The target is bacterial peptide deformylase, the enzyme that removes the formyl group from newly made proteins. The site in question combines a largely hydrophobic pocket with neighbouring loops and charged side chains.

Target sequence: MAEHDEHETETDEQEAPRLDPERAARRAAAMRMVRQWGDPVLKSRAMPVTRFDDDLRQQVEGMGAIMDDAFGIGLAATQLGKLNRVLVYRVEQDSPVIALVNPELEWSGEERESAEEGCLSLQGVLVEVERPVNVRVRAQDETGAPVTVEASGLEARVIQHEMDHLDGVLILDRTSRGERKQAIRALREQAAADEAA

The binder is a nanobody, which starts as: QVQLVESGGALVQPGGSLRLSCAASGFTFINTLTRWYRQAPGKEREWVAGIESLTGSTSYEDSVKGRFTISRDDARNTVYLQMNSLKPEDTAVYYCAKADLLGNFKLKTYWGQGTQVTVSS

Computed backbone of the complex, before any changes:
């Protein structure tokens, strides 16, 4: 038997939790919506949003739902095959999903940190990525109202990760040459196995 | 609190097979990426194979592809590495590592103590 997390409710020394069938089905459905490595859309640059209408608000709501169902903490529209500059994220489980429309990096701090990042579009891959620890991002919400986010740590890292997607940049493009080579080999193996199934 | 224990390492002849086990206790994570690494004397630790708990997605380093298979038994909270067609170059201490994920971003990595695999005639 399964664990942590310094602030989670204790579960005993038993098996890792399994998802119940309904939750697993929701994750599977969400992951079918997420474009995977090899899809050329992931290399494409997203275009600015100019209309802040009900379709945009529905897109944002849907992105948040897909992100949650896939157990992600960030998602860019590009990953769903939609080439507009919309991202969503949530770094704390009980907080609302935050949407940033037309995000631009206004400022980044001097301090940088390397950490392992994965991606819903690159399943089974973790690579080291160095990023600024602190950023200020100027954007709009889904109604078009201006927002500014001053983020640090994990929040800053997730926002920068999703903004990269809007520019067609993957963590493979940010990591070392050696890690990129190993990750691409692993992804090619996974793609071949998926085709054979 | 969180513990990983590897087992199954042994001395085998070239062409032989072994199954390594990585038993976990004290884990409550919804998603983890479990990876096997190995380290030969005087060399850097290298990644061998990985499996993601939520998807079952697997990945392998090129030098072991087709010979090694990573799998899991959720009932026993154990991840396995089935190693076939072993070569002297596979001689190493094998380590199990489990990365606790928040979404698709790593929070912590936990390591086992290692199990020795020796392939020689």
């Amino acid at each position: 038997m399964a664990e942590h997390d310094e602030h989670e409710t204790e579960t005993d020394e038993q098996e890792a939790p399994r998802l119940d069938p309904e939750r697993a089905a929701r994750r599977a459905a969400a992951m079918r919506m997420v474009r995977q490595w090899g899809d050329p859309v992931l290399k494409s640059r997203a275009m600015p949003v100019t209309r802040f209408d009900d379709d945009l608000r529905q897109q944002v709501e849907g992105m948040g739902a897909i992100m949650d169902d896939a157990f992600g903490i960030g998602l860019a529209a590009t990953q769903l095959g939609k080439l507009n500059r919309v991202l969503v994220y949530r770094v704390e489980q009980d907080s609302p999903v935050i949407a940033l429309v037309n995000p631009e990096l206004e400022w980044s701090g001097e301090e940088r940190e390397s950490a392992e990042e994965g991606c819903l579009s690159l399943q089974g891959v973790l690579v080291e990525v160095e990023r600024p620890v602190n950023v200020r991002v100027r954007a709009q919400d889904e109604t078009g109202a201006p927002v500014t986010v001053e983020a640090s740590g994990l929040e800053a890292r997730v926002i920068q990760h999703e903004m990269d997607h809007l520019d067609g940049v993957l963590i493979l493009d940010r990591t070392s040459r050696g890690e990129r080579k190993q990750a691409i080999r692993a992804l090619r193996e996974q793609a071949a196995a998926d085709e054979a199934a | 609190q969180v513990q990983l224990v590897e087992s199954g390492g042994a001395l085998v002849q070239p062409g032989g097979s072994l199954r390594l086990s990585c038993a976990a206790s004290g884990f409550t994570f919804i998603n983890t990426l479990t990876r096997w690494y190995r380290q030969a004397p005087g060399k850097e630790r290298e990644w061998v194979a990985g499996i993601e708990s939520l998807t079952g997605s697997t990945s392998y380093e090129d030098s072991v592809k087709g010979r090694f298979t990573i799998s899991r038994d959720d009932a026993r909270n154990t991840v396995y590495l089935q190693m076939n067609s072993l070569k002297p170059e596979d001689t190493a201490v094998y380590y199990c590592a489990k990365a606790d994920l928040l979404g698709n971003f790593k929070l912590k990595t936990y390591w086992g103590q290692g199990t020795q695999v020796t392939v020689s005639s």

All structures and effects on binding here come from computational prediction, and none is measured. Numbering runs sequentially along each chain, without an antibody scheme, and residues are the binder's unless marked as the target's. Each round edits the best design so far, called the parent.

## Round 1

Phe27 in CDR1 has no steady target contact, while Phe105 in CDR3 sits in the pocket formed by target Ile73, Glu117, Leu154, Arg157, Val158 and His161. What do F27R and F105I do to binding?

They are predicted to impair it, and the parent stays. No reliable pose emerges. Isoleucine may underfill the pocket, but the two effects cannot be separated.

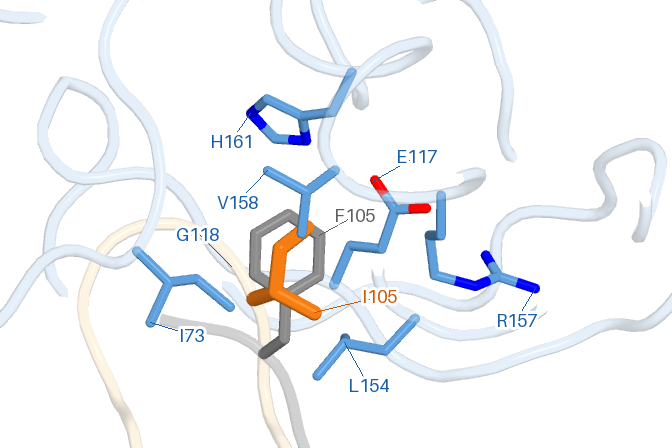
F105I near target Ile73, Leu154 and His161, with the old side chain gray, the new one orange and target residues blue. In every panel, a dashed line is a polar contact in that particular model; the text goes by what most predictions agree on, which may be fewer bonds.

## Round 2

Phe27 lacks a steady partner, and Leu101 in CDR3 grazes target Leu126. Do F27L and L101D strengthen or weaken the complex?

They weaken the modelled complex and are dropped. The binder cannot be placed with confidence, though a charge beside a hydrophobic target residue is one plausible cost.

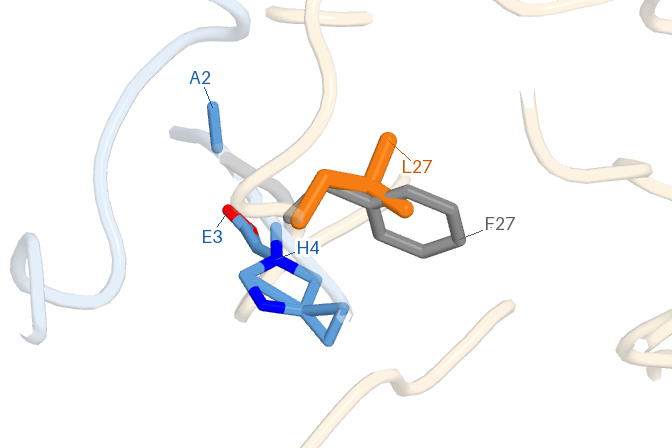
F27L, laid onto the parent's pose, with target Ala2, Glu3 and His4.

## Round 3

Thr55 in CDR2 lightly touches target Arg27 and Gln123. Is T55S likely to hurt the interaction?

No, it is predicted to help greatly, and the edit is kept. Ser55 rests against target Gln123 and the pose shifts. Ile30 gains target Arg18 and Leu19, and Glu52 hydrogen-bonds to the backbone of target Gly124. Losing threonine's methyl group may let the loops settle closer.

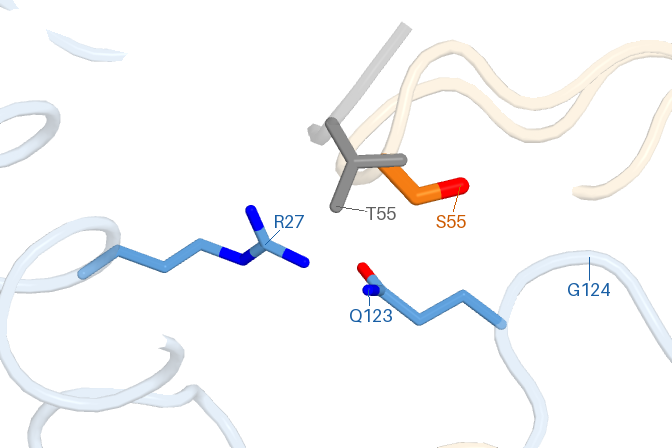
T55S with target Arg27, Gln123 and Gly124.

## Round 4

Phe105 occupies the target pocket. Does F105M improve binding, or is it a liability?

It is a large predicted liability, so Phe105 stays. Methionine reaches the same pocket residues, but Leu54 loses a backbone hydrogen bond to target Arg27, and Lys65 loses its packing against target Glu189. A flexible chain probably anchors the binder less firmly than a ring.

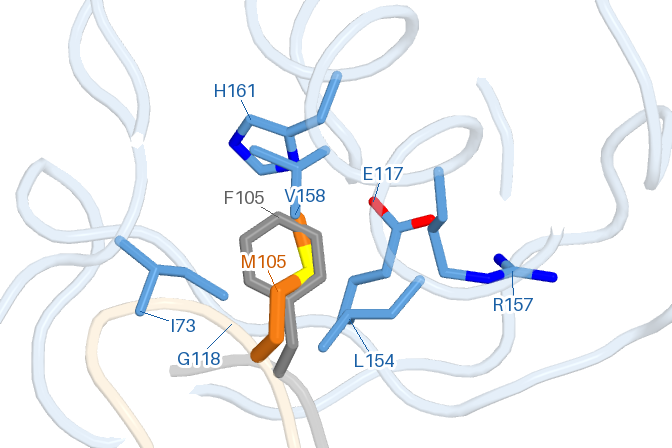
F105M among target Ile73, Leu154, Val158 and His161.

## Round 5

Ser57 in CDR2 brushes target Gln123, Gly124 and Gln190, and Leu107 in CDR3 just reaches target Leu154. What do S57I and L107I do to binding?

They enhance predicted binding, and both carry forward. Ile57 packs against the residues serine only brushed, while Ile107 has no steady contact. Framework Asp74 gains target Arg18, and Glu52 stops packing against target Gly124. Neither edit can be credited alone.

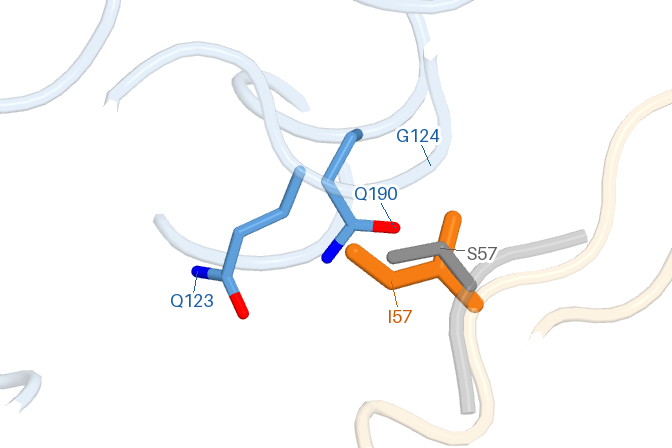
S57I with target Gln123, Gly124 and Gln190.

## Round 6

Ser55 now only skims target Arg27 and Gln123, and Gly103 in CDR3 skims target Phe71, Gly72 and Ile73. Do S55D and G103R strengthen or weaken the complex?

They weaken it sharply in the prediction and are discarded. No dependable pose results. Arginine may crowd the target loop, or a charge at position 55 may be unwelcome.

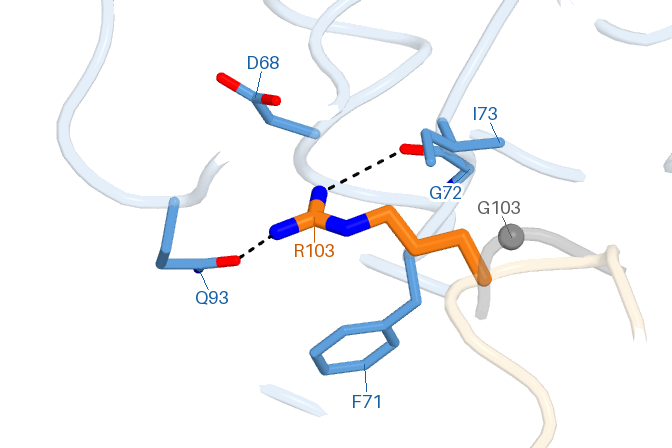
G103R with target Phe71, Gly72 and Ile73.

## Round 7

Thr28 lies against target Pro17, Arg35 forms a salt bridge with target Glu116, and Leu102 contacts target Ile73. Are T28V, R35Y and L102F likely to hurt the interaction?

Yes, the computed harm is large, and the parent stands. In a different pose, Val28 has no steady contact, Tyr35 meets target Pro17, and Phe102 touches target Ile73 and Glu117. Losing the salt bridge may contribute to the rearrangement.

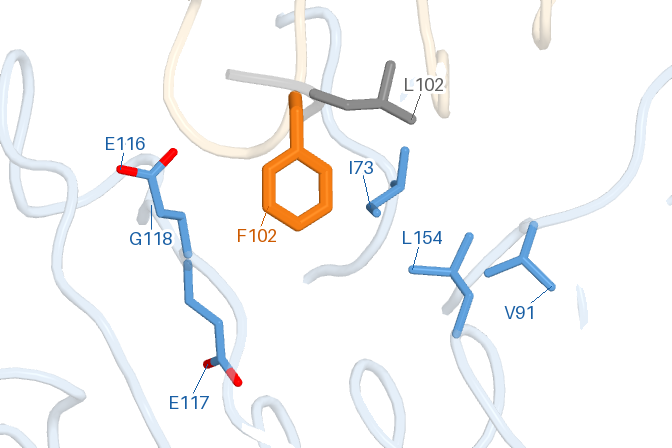
L102F with target Ile73, Val91 and Glu117.

## Round 8

Leu33 in CDR1 rests on target Leu126. Ser55 grazes target Arg27 and Gln123, and Gly103 grazes the target's Phe71 loop. Do L33V, S55E and G103V improve binding, or are they a liability?

They are a serious predicted liability and are not kept. The pose is again uncertain. As in round 6, added charge at position 55 and bulk at 103 are suspects, now joined by a shorter side chain at 33.

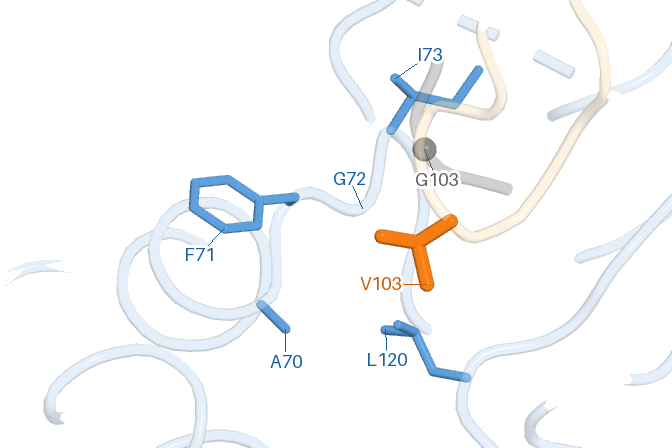
G103V with target Phe71, Gly72, Ile73 and Leu120.

## Round 9

In this parent, Leu101 packs against target Leu126. What does L101V do to binding?

It impairs modelled binding, so leucine stays. Valine hardly reaches target Leu126, and Asp74 loses target Arg18. This hydrophobic contact seems to need leucine's length.

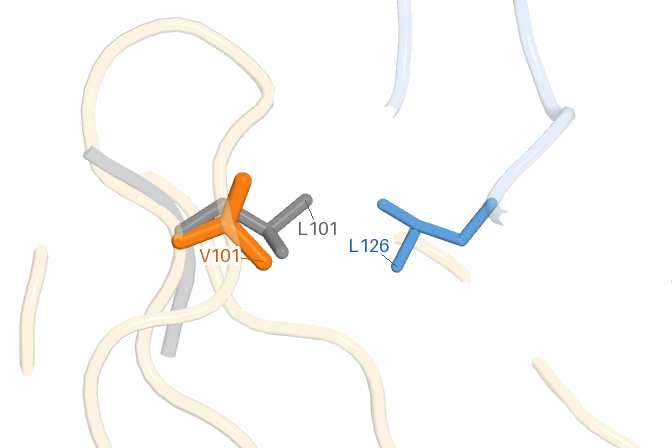
L101V beside target Leu126.

## Round 10

Phe29 in CDR1 brushes target Pro17, and Leu102 lies against target Ile73. Do F29Y and L102Y strengthen or weaken the complex?

They are predicted to do neither, and the parent remains. Tyr29 keeps the same light contact. Tyr102 adds target Val91, Gln93 and Leu154, with a hydrogen bond to that valine's backbone. The extra contacts do not explain the neutral result.

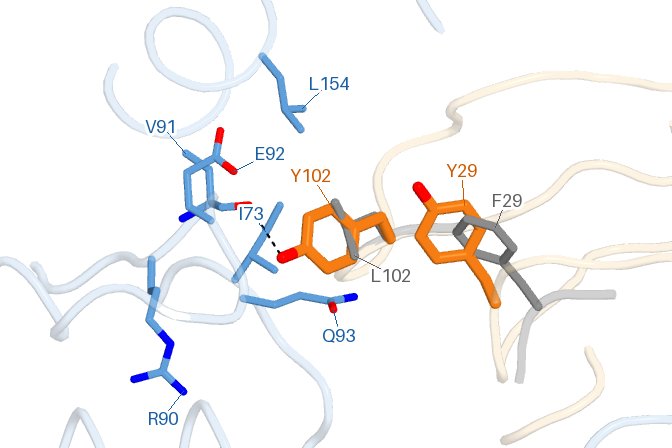
L102Y and F29Y, with target Ile73, Val91, Gln93 and Leu154.

## Round 11

Glu52 hydrogen-bonds to the backbone of target Gly124, while Ser59 and Ala99 graze target Ala186 and Leu126, respectively. Are E52N, S59F and A99I likely to hurt the interaction?

Yes, they are expected to hurt it and are dropped. Phe59 meets target Gly124, but Asn52 and Ile99 have no steady partners. Ile30 loses target Phe71, Leu101 loses its packing against target Leu126, and Lys106 loses its backbone hydrogen bond with target Glu116. These scattered losses probably outweigh the gain.

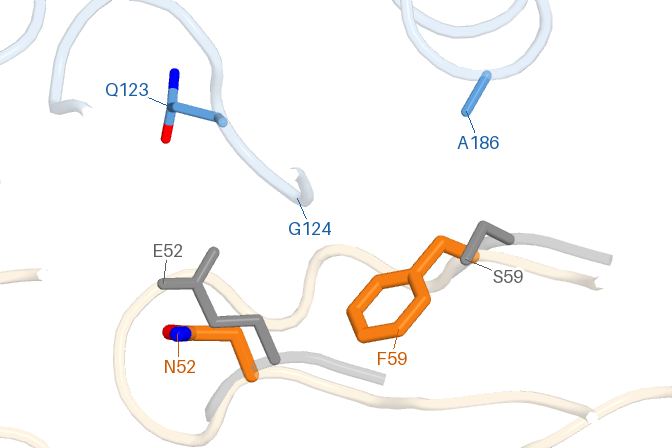
S59F and E52N with target Gln123, Gly124 and Ala186.

## Round 12

Ile30 in CDR1 contacts target Pro17, Arg18, Leu19 and Phe71, and Phe105 fills the pocket. Do I30L and F105E improve binding, or are they a liability?

They are a major computed liability, and neither is retained. No trustworthy pose is found. Burying a charge in the pocket would probably be costly, although I30L may contribute.

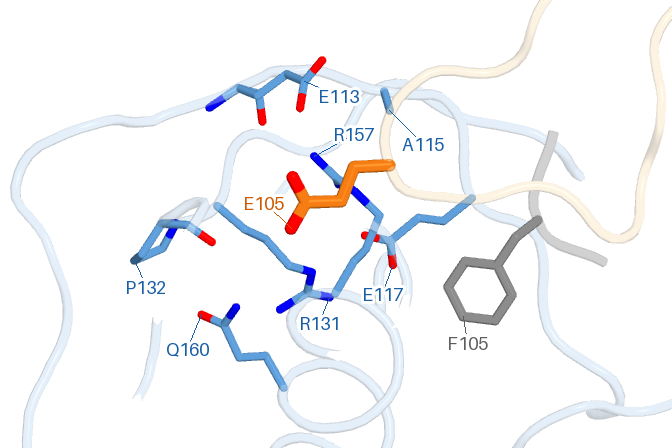
F105E, laid onto the parent's pose, with target Glu117, Arg131 and Arg157.

## Round 13

Gly103 lies lightly against target Phe71, Gly72 and Ile73. What does G103N alone do to binding?

It greatly impairs predicted binding, so glycine stays. Asn103 packs against that loop and hydrogen-bonds to its backbone, but Phe105 loses target Leu154 and Arg157. A side chain here may lever Phe105 partly out of the pocket, which would also fit rounds 6 and 8.

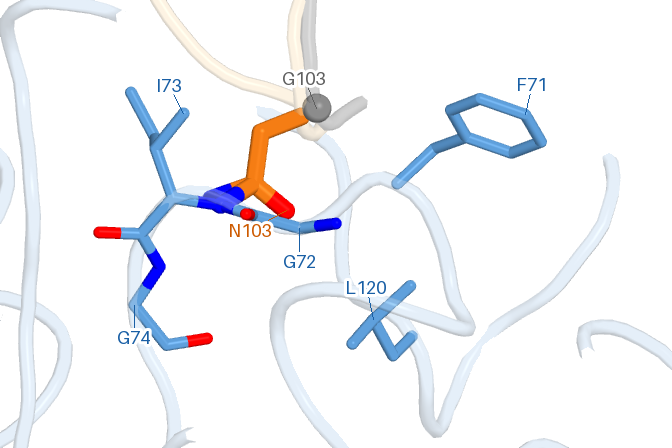
G103N with target Phe71, Gly72 and Ile73.

## Round 14

Phe29 grazes target Pro17, and Leu33 contacts target Leu126. Asn104 in CDR3 lies against target Gly118 and Cys119, sharing a backbone hydrogen bond with the former. Do F29Y, L33F and N104G strengthen or weaken the complex?

They strengthen the modelled complex, giving a new parent. Tyr29 still grazes target Pro17, Phe33 spans target Gly124, Val125 and Leu126, and Gly104 keeps only the backbone bond. Glu52 again packs against target Gly124. Broader aromatic contact is a plausible reason, but no edit is isolated.

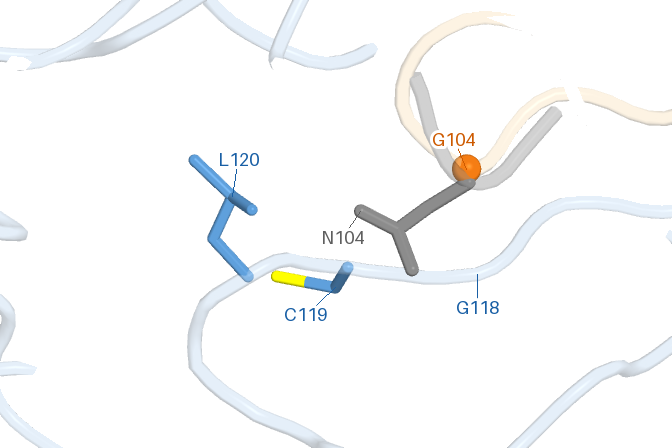
N104G with target Gly118, Cys119 and Leu120.

## Round 15

Phe105 sits between target Ile73, Glu117 and the helix bearing target Leu154. Is F105W likely to hurt the interaction?

Yes, it is predicted to hurt badly and is rejected. Tryptophan touches the same residues, but Lys106 loses its backbone bond with target Glu116. The larger ring may displace the adjoining backbone.

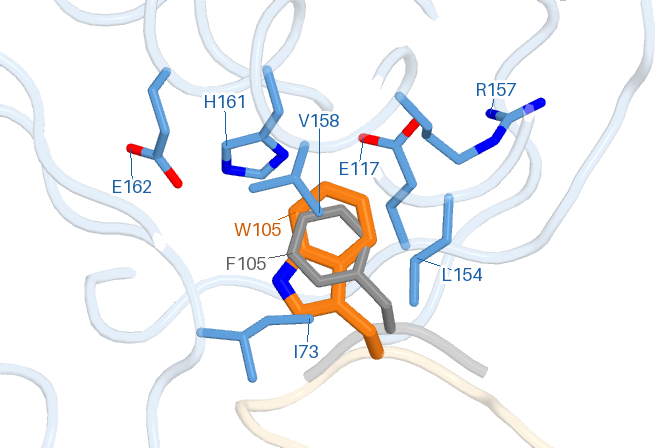
F105W among target Ile73, Glu117, Leu154 and His161.

## Round 16

Ile57 rests against target Gln123, Gly124 and Gln190. Does I57S improve binding, or is it a liability?

It is roughly neutral in the prediction, and Ile57 stays. Serine only brushes target Gln123 and Gly124, while Arg35 gains a hydrogen bond to the backbone of target Leu126. Isoleucine's packing appears dispensable in this parent.

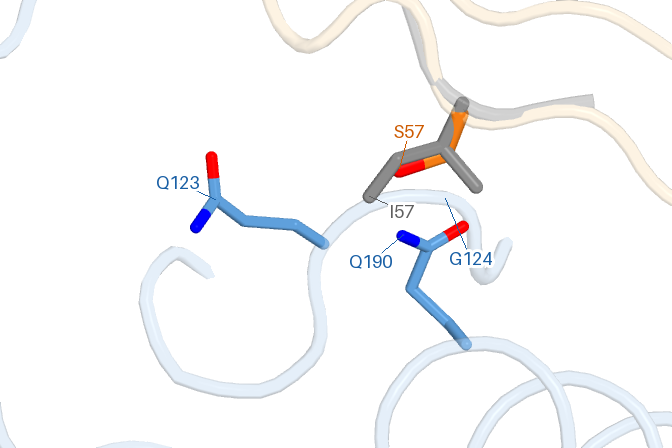
I57S with target Gln123, Gly124 and Gln190.

## Round 17

Glu52 packs against target Gly124 and hydrogen-bonds to its backbone. What does E52D do to binding?

It leaves predicted binding about unchanged, so the parent stands. Asp52 keeps both interactions, suggesting that either acid serves. Arg35 gains a bond to the backbone of target Leu126, while Leu54 loses target Leu19.

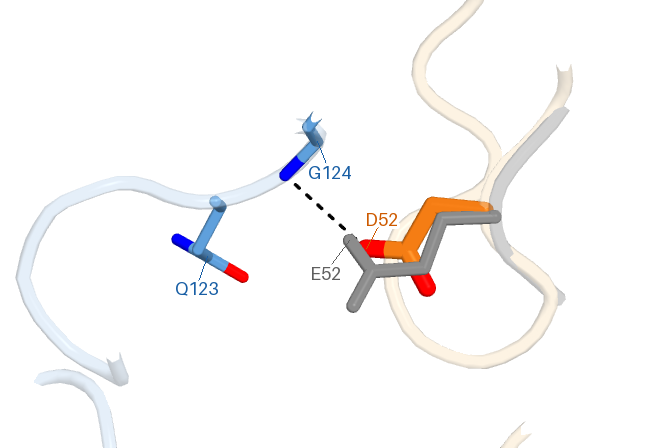
E52D with target Gln123 and Gly124.

## What the predictions favor

The best design carries F29Y, L33F, T55S, S57I, N104G and L107I. It has a confidently modelled interface and is predicted to bind far better than the start.

Its sequence: QVQLVESGGALVQPGGSLRLSCAASGFTYINTFTRWYRQAPGKEREWVAGIESLSGITSYEDSVKGRFTISRDDARNTVYLQMNSLKPEDTAVYYCAKADLLGGFKIKTYWGQGTQVTVSS

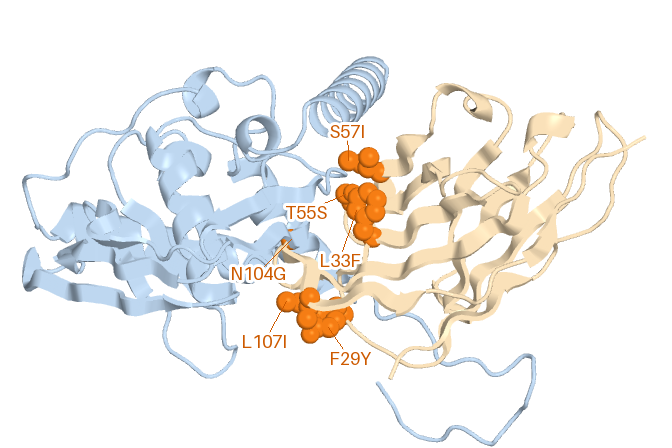
The whole final complex, with the target pale blue, the binder pale orange and side chains that differ from the start as orange spheres.

In CDR3, the predictions favor phenylalanine at 105 for the target pocket, glycine at 103 beside the target's Phe71 loop, and leucine at 101 to reach target Leu126. The backbones of residues 104 and 106 pair with target Gly118 and Glu116.

Around this core, they favor a small serine at 55. The best design also sets hydrophobic Ile30 and Leu54 against target Leu19 and Phe71, an aromatic ring at 33 against target Leu126, and an acid at 52 against target Gly124. Arg35, Asp62 and Lys65 form salt bridges with target Glu116, Arg185 and Glu189, respectively. Position 57 accepts serine or isoleucine.

The predictions disfavor replacing Phe105, adding a side chain at 103 or shortening Leu101. Acids at 55 and loss of Arg35 are also suspect, though tried only alongside other edits. Extra contacts alone do not ensure better predicted binding, especially when they disturb the fit in the pocket.